Side-chain swaps in an antibody Fv designed against a DUF4314 protein

The target was a DUF4314 domain-containing protein from a Deltaproteobacteria bacterium. Its site spanned several strands and adjoining loops, mixing nonpolar patches with acidic and basic side chains.

Target sequence: MIDVSLKGVRCRAAQEIPDIDGTIGAATEGTIAYELEGEGGQLVNVCWDDGTRSLVSSEEIVITDAVTWQ

Starting antibody: VH: QVQLVESGGGLVKPGGSLRLSCAASGFTISDNQMTWIRQAPGQGLEWVSYITLRGGKTYYADSVKGRFTISRDNAKNSLFLQMNSLRVEDTAVYYCARDDVDGSFEVWGQGTTVTVSS VL: DIQMTQSPSSLSASVGDRVTITCRASQSYILELNWYQQKPGKAPKLLIYAISQLASGVPSRFSGSGSGTDFTLTISSLQPEDFATYYCQQQESTSRWTFGQGTRLEIK

Predicted structure:
Amino acid sequence: MIDVSLKGVRCRAAQEIPDIDGTIGAATEGTIAYELEGEGGQLVNVCWDDGTRSLVSSEEIVITDAVTWQ
Amino acid sequence: QVQLVESGGGLVKPGGSLRLSCAASGFTISDNQMTWIRQAPGQGLEWVSYITLRGGKTYYADSVKGRFTISRDNAKNSLFLQMNSLRVEDTAVYYCARDDVDGSFEVWGQGTTVTVSS
Amino acid sequence: DIQMTQSPSSLSASVGDRVTITCRASQSYILELNWYQQKPGKAPKLLIYAISQLASGVPSRFSGSGSGTDFTLTISSLQPEDFATYYCQQQESTSRWTFGQGTRLEIK
Repeated sequence: MIDVSLKGVRCRAAQEIPDIDGTIGAATEGTIAYELEGEGGQLVNVCWDDGTRSLVSSEEIVITDAVTWQ
Repeated sequence: QVQLVESGGGLVKPGGSLRLSCAASGFTISDNQMTWIRQAPGQGLEWVSYITLRGGKTYYADSVKGRFTISRDNAKNSLFLQMNSLRVEDTAVYYCARDDVDGSFEVWGQGTTVTVSS
Repeated sequence: DIQMTQSPSSLSASVGDRVTITCRASQSYILELNWYQQKPGKAPKLLIYAISQLASGVPSRFSGSGSGTDFTLTISSLQPEDFATYYCQQQESTSRWTFGQGTRLEIK
């Protein structure tokens, strides 16, 4: 259920993302904590650089680190 | 290896001030979110303050807000906690810790003891 | 604020016992739930992060589970080095951390 394989990978918001404490602006930078498989698809727990955290869809973010595939 | 070492604790009277230091080695302190956590004698853990990466935002527990200031010095690779208007209930072991992206604290210092007593 | 309540506050157990410690949140609004072990005079040690993920170097007899408001730390077969105090810890989506009050585990 919880997948930590992308822990520590840098990302940014691809669009404005509604969040419980307001809106995460487009291009906001963050770091992936883990991924979670949900009913409607994959969710991503992101720690934003301002210290807040959000559970977002994978379509709402863009990975900005290099990714190594096996 | 990754290490945090606190210093600056001691005995101080109520109303006094104290500055705690936390020296980091094995990683760059400004690239990390950093946190102060305290533990009063015989009590549990209490979050005190944290500072986001690159000296961004600072956050404080209500019990210390307006009295304590968290900061860092990139040249010294060090984190600080300036404690003013100290009260008896501030008596505790103070730990610095590095935040992980998942909100956990895997790297802790050994703590420095602050005693506020008349 | 989300409050974290641990139960029991203390317990006595024997080597080889299965031990379960519970952490209950006052609201179901938890993104992060972590568990720590602390021995007297030492800094806490991370055991479990992200509810169920074992921290590096932690023996597999430790496990974490839970969802919503109820979270559990389990030690499947208690060892002598496991006698300590255990804390749960959460962070809301905002900037606040909350620790449970602790569970002291003593040797019987």

All structures and effects on binding were computed by a predictive model, not measured. Residues are numbered sequentially along each chain, not by an antibody scheme.

In the starting design, heavy-chain CDR-H2 lay against target Asp49 and Asp50, and CDR-H3 reached target Lys7, Thr31, Ala33 and Arg53. The light-chain loops also met Arg53, along with target Asp21, Tyr34 and Asn45.

The first variant swapped heavy-chain aspartate 102 to tryptophan and glycine 103 to tyrosine, and was predicted to bind worse than the start. Asp102 had formed a salt bridge with target Lys7, and Gly103 had grazed target Arg53. The variant could not be placed reliably, so crowding by the two rings was only a possible explanation.

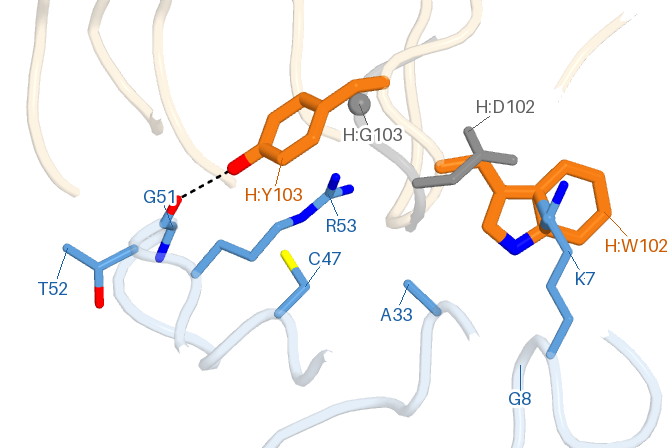
Heavy-chain aspartate 102 to tryptophan and glycine 103 to tyrosine near target Lys7 and Arg53, with old side chains gray, new ones orange and target residues blue. Only one of the repeated predictions is pictured each time, with dashes for its possible hydrogen bonds; the text goes by what most predictions agree on, which may be fewer bonds.

Next to the running best, the heavy-chain leucine 53 to tyrosine variant was modelled to bind about equally well. Tyrosine kept leucine's packing against target Asp49 and added a hydrogen bond to it, while light-chain Glu32 stopped packing against target Arg53. The swap was not kept.

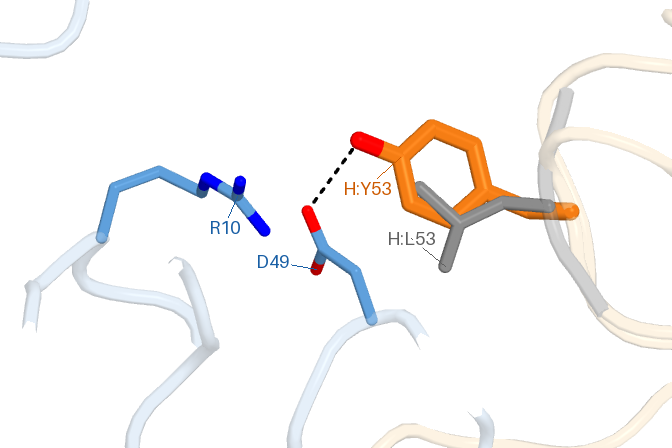
Heavy-chain leucine 53 to tyrosine beside target Arg10 and Asp49.

Heavy-chain glycine 55 to glutamate was tried with light-chain glutamate 32 to aspartate; predicted binding rose. Heavy-chain position 55 had no stable target contact in either form. Light-chain Glu32 had hydrogen-bonded to target Asn45 and paired with target Arg53, whereas the shorter aspartate rested against target Tyr34. These contacts did not explain the gain. Both swaps were carried forward.

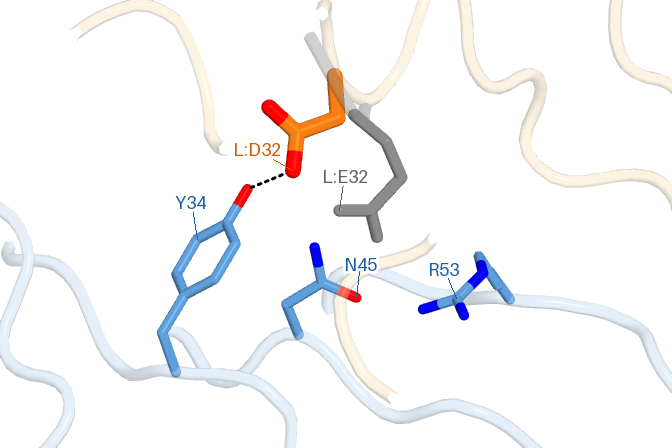
Light-chain glutamate 32 to aspartate among target Tyr34, Asn45 and Arg53.

According to the prediction, a variant with heavy-chain aspartate 102 to tyrosine and glycine 103 to tryptophan bound far worse than the running best. It removed the charge partner of target Lys7 and the glycine beside target Arg53, and gave no dependable binding geometry. Paired aromatics appeared unsuitable here in either order.

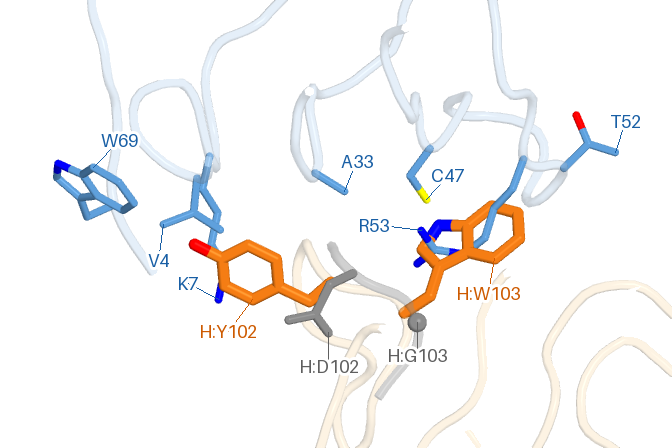
Heavy-chain aspartate 102 to tyrosine and glycine 103 to tryptophan, overlaid on the earlier design's pose near target Lys7 and Arg53.

Swapping light-chain tyrosine 49 to phenylalanine and serine 95 to threonine left expected binding level with the running best. Position 49 lost a marginal contact with target Val4, and Thr95 packed against target Gly51 where serine had hydrogen-bonded to its backbone. Heavy-chain Arg54 gained a salt bridge to target Glu29, while heavy-chain Tyr59 lost its bond to target Asp50. Neither swap was retained.

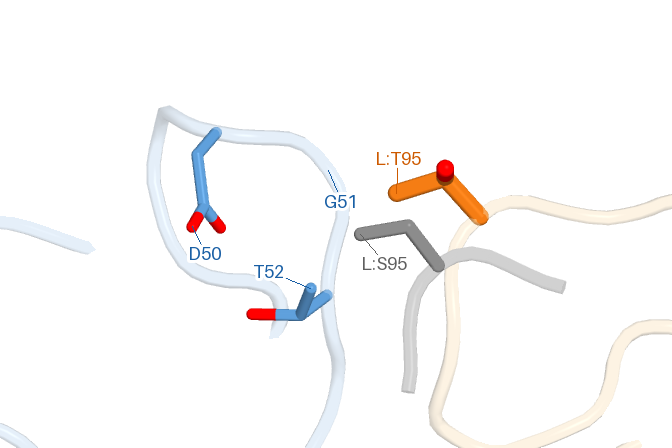
Light-chain serine 95 to threonine beside target Asp50, Gly51 and Thr52.

Heavy-chain valine 101 to alanine was tried with light-chain serine 95 to threonine; modelled binding held steady. Alanine no longer reached target Lys7 but preserved the packing on target Thr31 and Ala33 and the backbone hydrogen bond to Arg53, suggesting that a small side chain sufficed. Thr95 lost serine's bond to target Gly51, and heavy-chain Arg54 again paired with target Glu29. The running best stood.

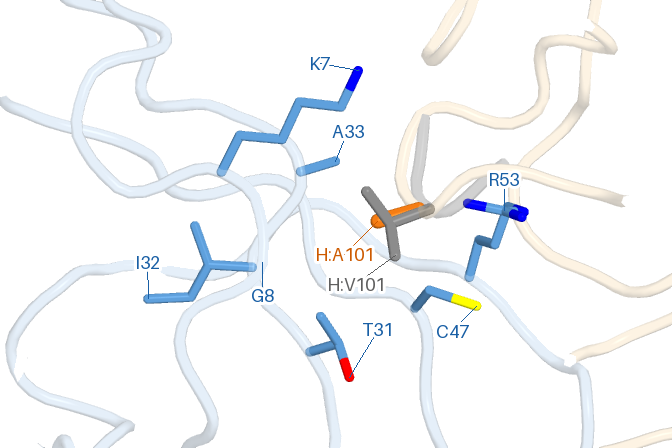
Heavy-chain valine 101 to alanine near target Lys7, Thr31 and Ala33.

The variant combining heavy-chain aspartate 100 to proline with light-chain serine 93 to tyrosine was predicted to bind worse. Both original residues had held target Arg53 through their backbones, and Asp100 had also paired with target Lys7. No reliable complex emerged. Proline may have distorted its loop, or tyrosine may have been too large.

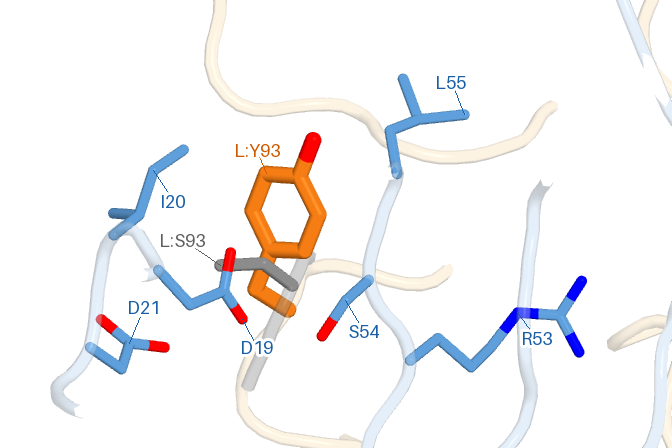
Light-chain serine 93 to tyrosine near target Ile20, Asp21 and Arg53.

Next to the running best, a variant with heavy-chain isoleucine 29 to phenylalanine and light-chain isoleucine 51 to alanine bound better in the model. Neither position steadily contacted the target before or after, so the effect was probably indirect, perhaps through loop shape. Light-chain Asp32 gained a salt bridge to target Arg53, and a backbone hydrogen bond to that arginine passed from heavy-chain Asp100 to Asp102. Both swaps were kept.

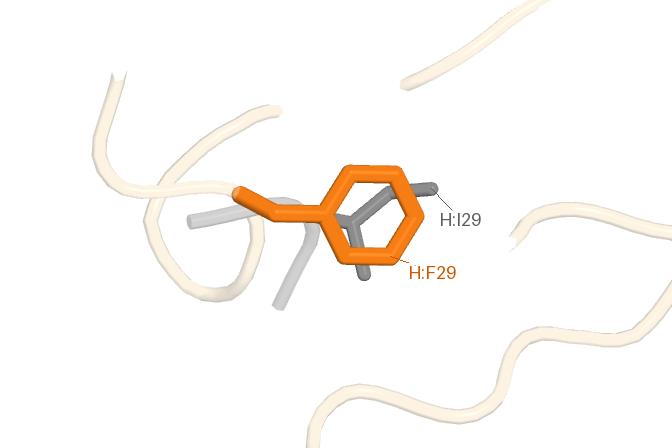
Heavy-chain isoleucine 29 to phenylalanine, with no target residue near enough to draw.

Light-chain leucine 31 to isoleucine and aspartate 32 to glutamate were tried together; computed binding stayed about the same. Isoleucine packed against target Arg53 as leucine had. Glutamate kept a hydrogen bond to target Tyr34 but lost aspartate's packing there and its links to target Asn45 and Arg53, which therefore seemed dispensable in this setting. The pair was set aside.

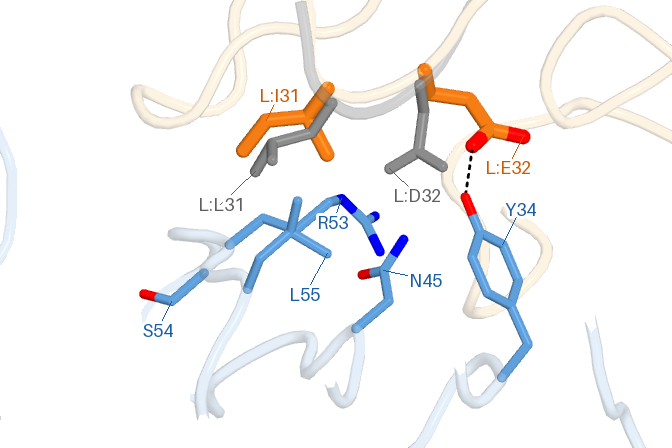
Light-chain leucine 31 to isoleucine and aspartate 32 to glutamate near target Tyr34, Asn45 and Arg53.

According to the prediction, heavy-chain leucine 53 to tyrosine with light-chain glutamate 92 to tyrosine made no clear difference. Light-chain position 92 gained packing on target Ile20, while heavy-chain Tyr53 left target Asp49 to heavy-chain Arg54 and Glu55. Losses elsewhere, including the salt bridge from light-chain Asp32 to target Arg53, may have offset the new contacts. Neither swap was adopted.

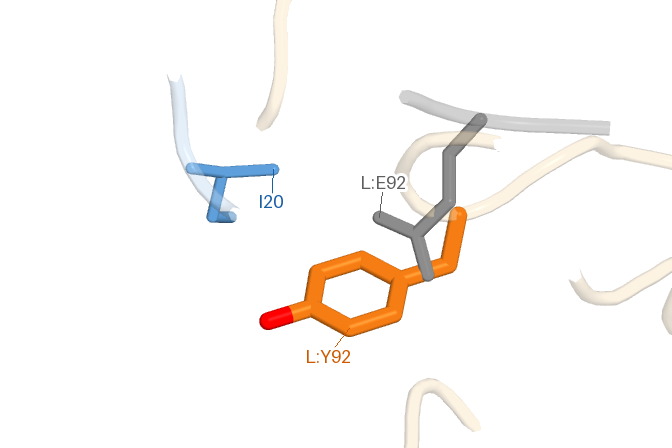
Light-chain glutamate 92 to tyrosine beside target Ile20.

Compared with the running best, a variant with heavy-chain valine 101 to glutamate and glycine 103 to glutamine was expected to bind worse. Gln103 hydrogen-bonded to target Asn45 and leaned on target Arg53, but Glu101 lost valine's packing on target Lys7, Thr31 and Ala33. The antibody shifted, moving CDR-H2 toward target Gly51. A carboxylate probably suited valine's largely nonpolar patch poorly, although glutamine could also have contributed.

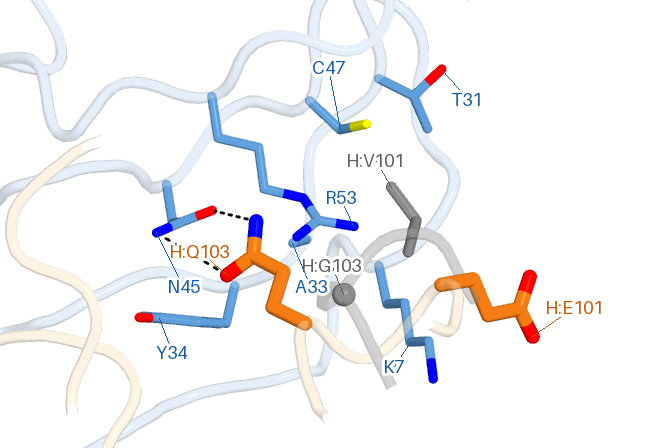
Heavy-chain valine 101 to glutamate and glycine 103 to glutamine near target Thr31, Ala33, Asn45 and Arg53.

Heavy-chain aspartate 99 to glycine and aspartate 102 to asparagine were tried next; predicted binding dropped sharply. Asp99 had only brushed target Trp69, whereas Asp102 had engaged target Lys7 and Arg53. The variant's placement was uncertain. Removing two negative charges near these basic residues, or loosening the loop with glycine, might have been responsible.

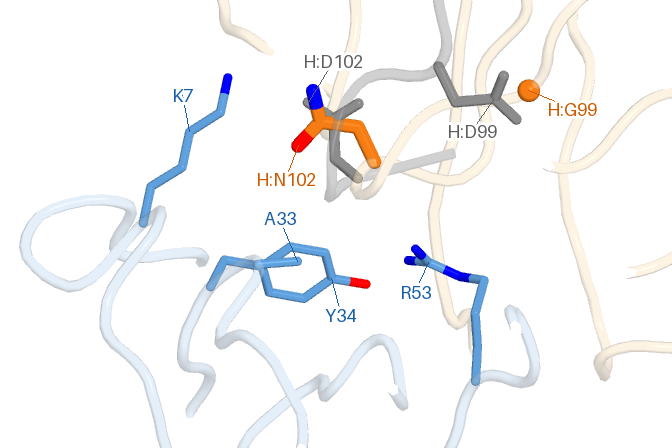
Heavy-chain aspartate 99 to glycine and aspartate 102 to asparagine near target Lys7 and Arg53.

The variant with heavy-chain aspartate 102 to valine and light-chain alanine 50 to valine was predicted to bind better than the running best. Val102 gave up aspartate's bonds to target Lys7 and Arg53 and packed against Lys7 and Ala33 instead. Val50 kept alanine's contact with target Tyr34 and also reached target Ile2. Compact nonpolar packing apparently compensated for the lost charge pairing, though heavy-chain Arg54 and light-chain Gln91 also gained polar contacts. Both swaps were carried forward, their separate effects unknown.

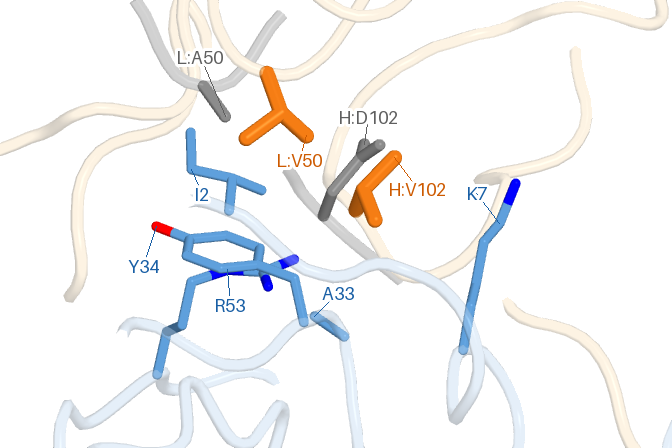
Heavy-chain aspartate 102 to valine and light-chain alanine 50 to valine near target Ile2, Lys7, Ala33 and Tyr34.

Next to the running best, the light-chain serine 95 to alanine variant had better computed binding. Losing the hydroxyl removed a hydrogen bond to the backbone of target Gly51 and left only a glancing contact, while heavy-chain Asp99 gained a salt bridge to target Arg53. The smaller residue may have let the loops settle around that arginine. The swap was kept.

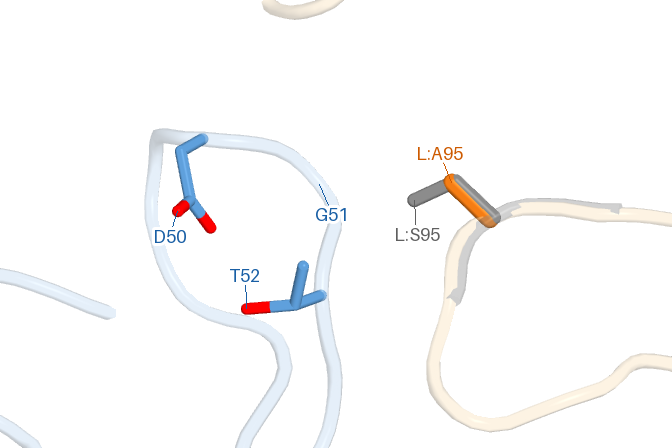
Light-chain serine 95 to alanine beside target Asp50, Gly51 and Thr52.

Heavy-chain asparagine 32 to tyrosine was tried with light-chain leucine 31 to tyrosine; binding fell, per the model. Heavy-chain position 32 made no lasting target contact either way. Light-chain Leu31 had skimmed target Tyr34 and Asn45, and its replacement packed against target Ile2 and Leu36. The salt bridge from heavy-chain Asp99 to target Arg53 disappeared, possibly contributing to the decline.

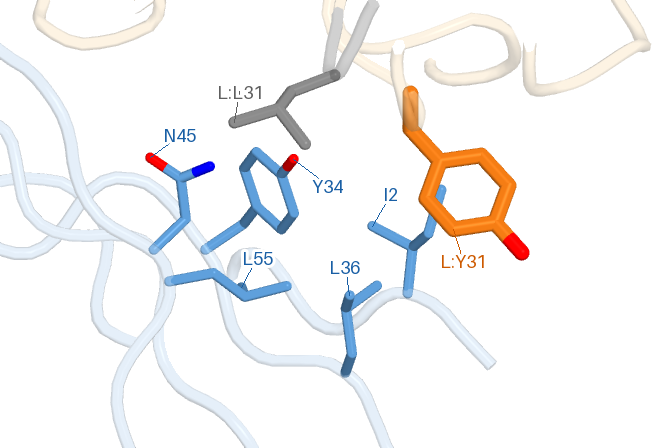
Light-chain leucine 31 to tyrosine near target Ile2, Tyr34 and Leu36.

According to the prediction, the light-chain glutamine 91 to arginine variant bound about as well as the running best. Glutamine had hydrogen-bonded to target Arg53; arginine put a like charge beside it and bonded to the backbone of target Gly51. Arg53 lost its bonds to heavy-chain Asp99 and Val101 but paired with light-chain Asp32, perhaps balancing the exchange. The swap was not kept.

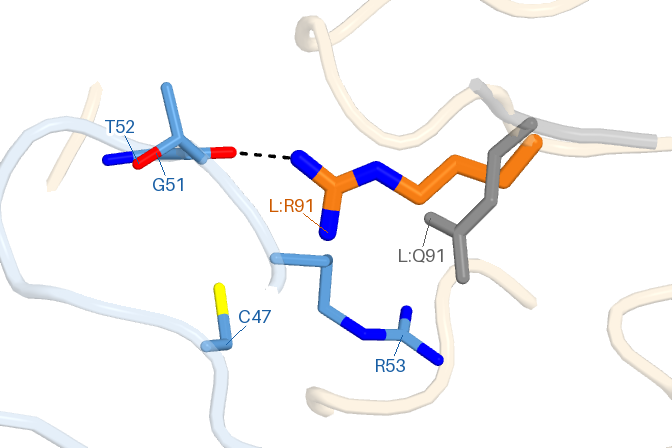
Light-chain glutamine 91 to arginine near target Gly51 and Arg53.

The best design overall was the one completed by light-chain serine 95 to alanine, and it was predicted to bind far better than the start. Its new residues were heavy-chain Phe29, Glu55 and Val102 and light-chain Asp32, Val50, Ala51 and Ala95.

Final antibody: VH: QVQLVESGGGLVKPGGSLRLSCAASGFTFSDNQMTWIRQAPGQGLEWVSYITLREGKTYYADSVKGRFTISRDNAKNSLFLQMNSLRVEDTAVYYCARDDVVGSFEVWGQGTTVTVSS VL: DIQMTQSPSSLSASVGDRVTITCRASQSYILDLNWYQQKPGKAPKLLIYVASQLASGVPSRFSGSGSGTDFTLTISSLQPEDFATYYCQQQESTARWTFGQGTRLEIK

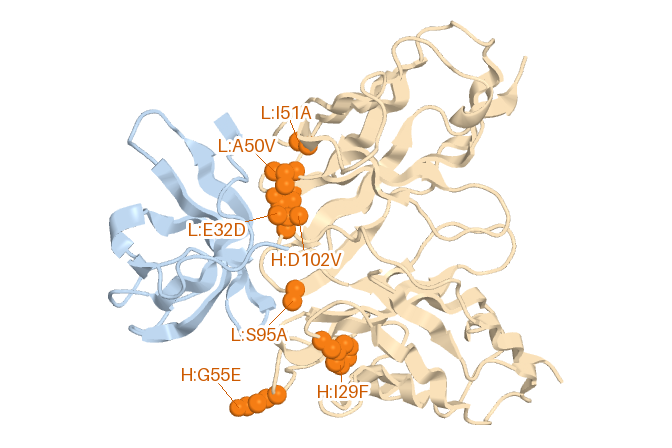
The final complex, with the target pale blue, the antibody pale orange and side chains that differ from the start as orange spheres.

The predictions favored a binder that surrounded target Arg53 with polar partners: a carboxylate from heavy-chain Asp99, the side chain of light-chain Gln91, and the backbones of heavy-chain Val101 and light-chain Ser93. Heavy-chain Thr52, Leu53, Arg54, Lys57 and Tyr59 covered target Asp49 and Asp50, with Arg54 supplying positive charge to target Glu29 and Asp49. Compact nonpolar side chains were favored at heavy-chain 101 and 102, over target Lys7, Thr31 and Ala33, and at light-chain 50, against target Ile2 and Tyr34. Either acidic residue at light-chain 32 could hydrogen-bond to that tyrosine. Alanine at light-chain 95 was the only gain traced to a single swap.

The predictions disfavored paired aromatics at heavy-chain 102 and 103, glutamate at 101 with glutamine at 103, and glycine at 99 with asparagine at 102. They also went against heavy-chain Pro100 with light-chain Tyr93, and heavy-chain Tyr32 with light-chain Tyr31. Overall, they favored small, closely fitting residues at this interface over added bulk.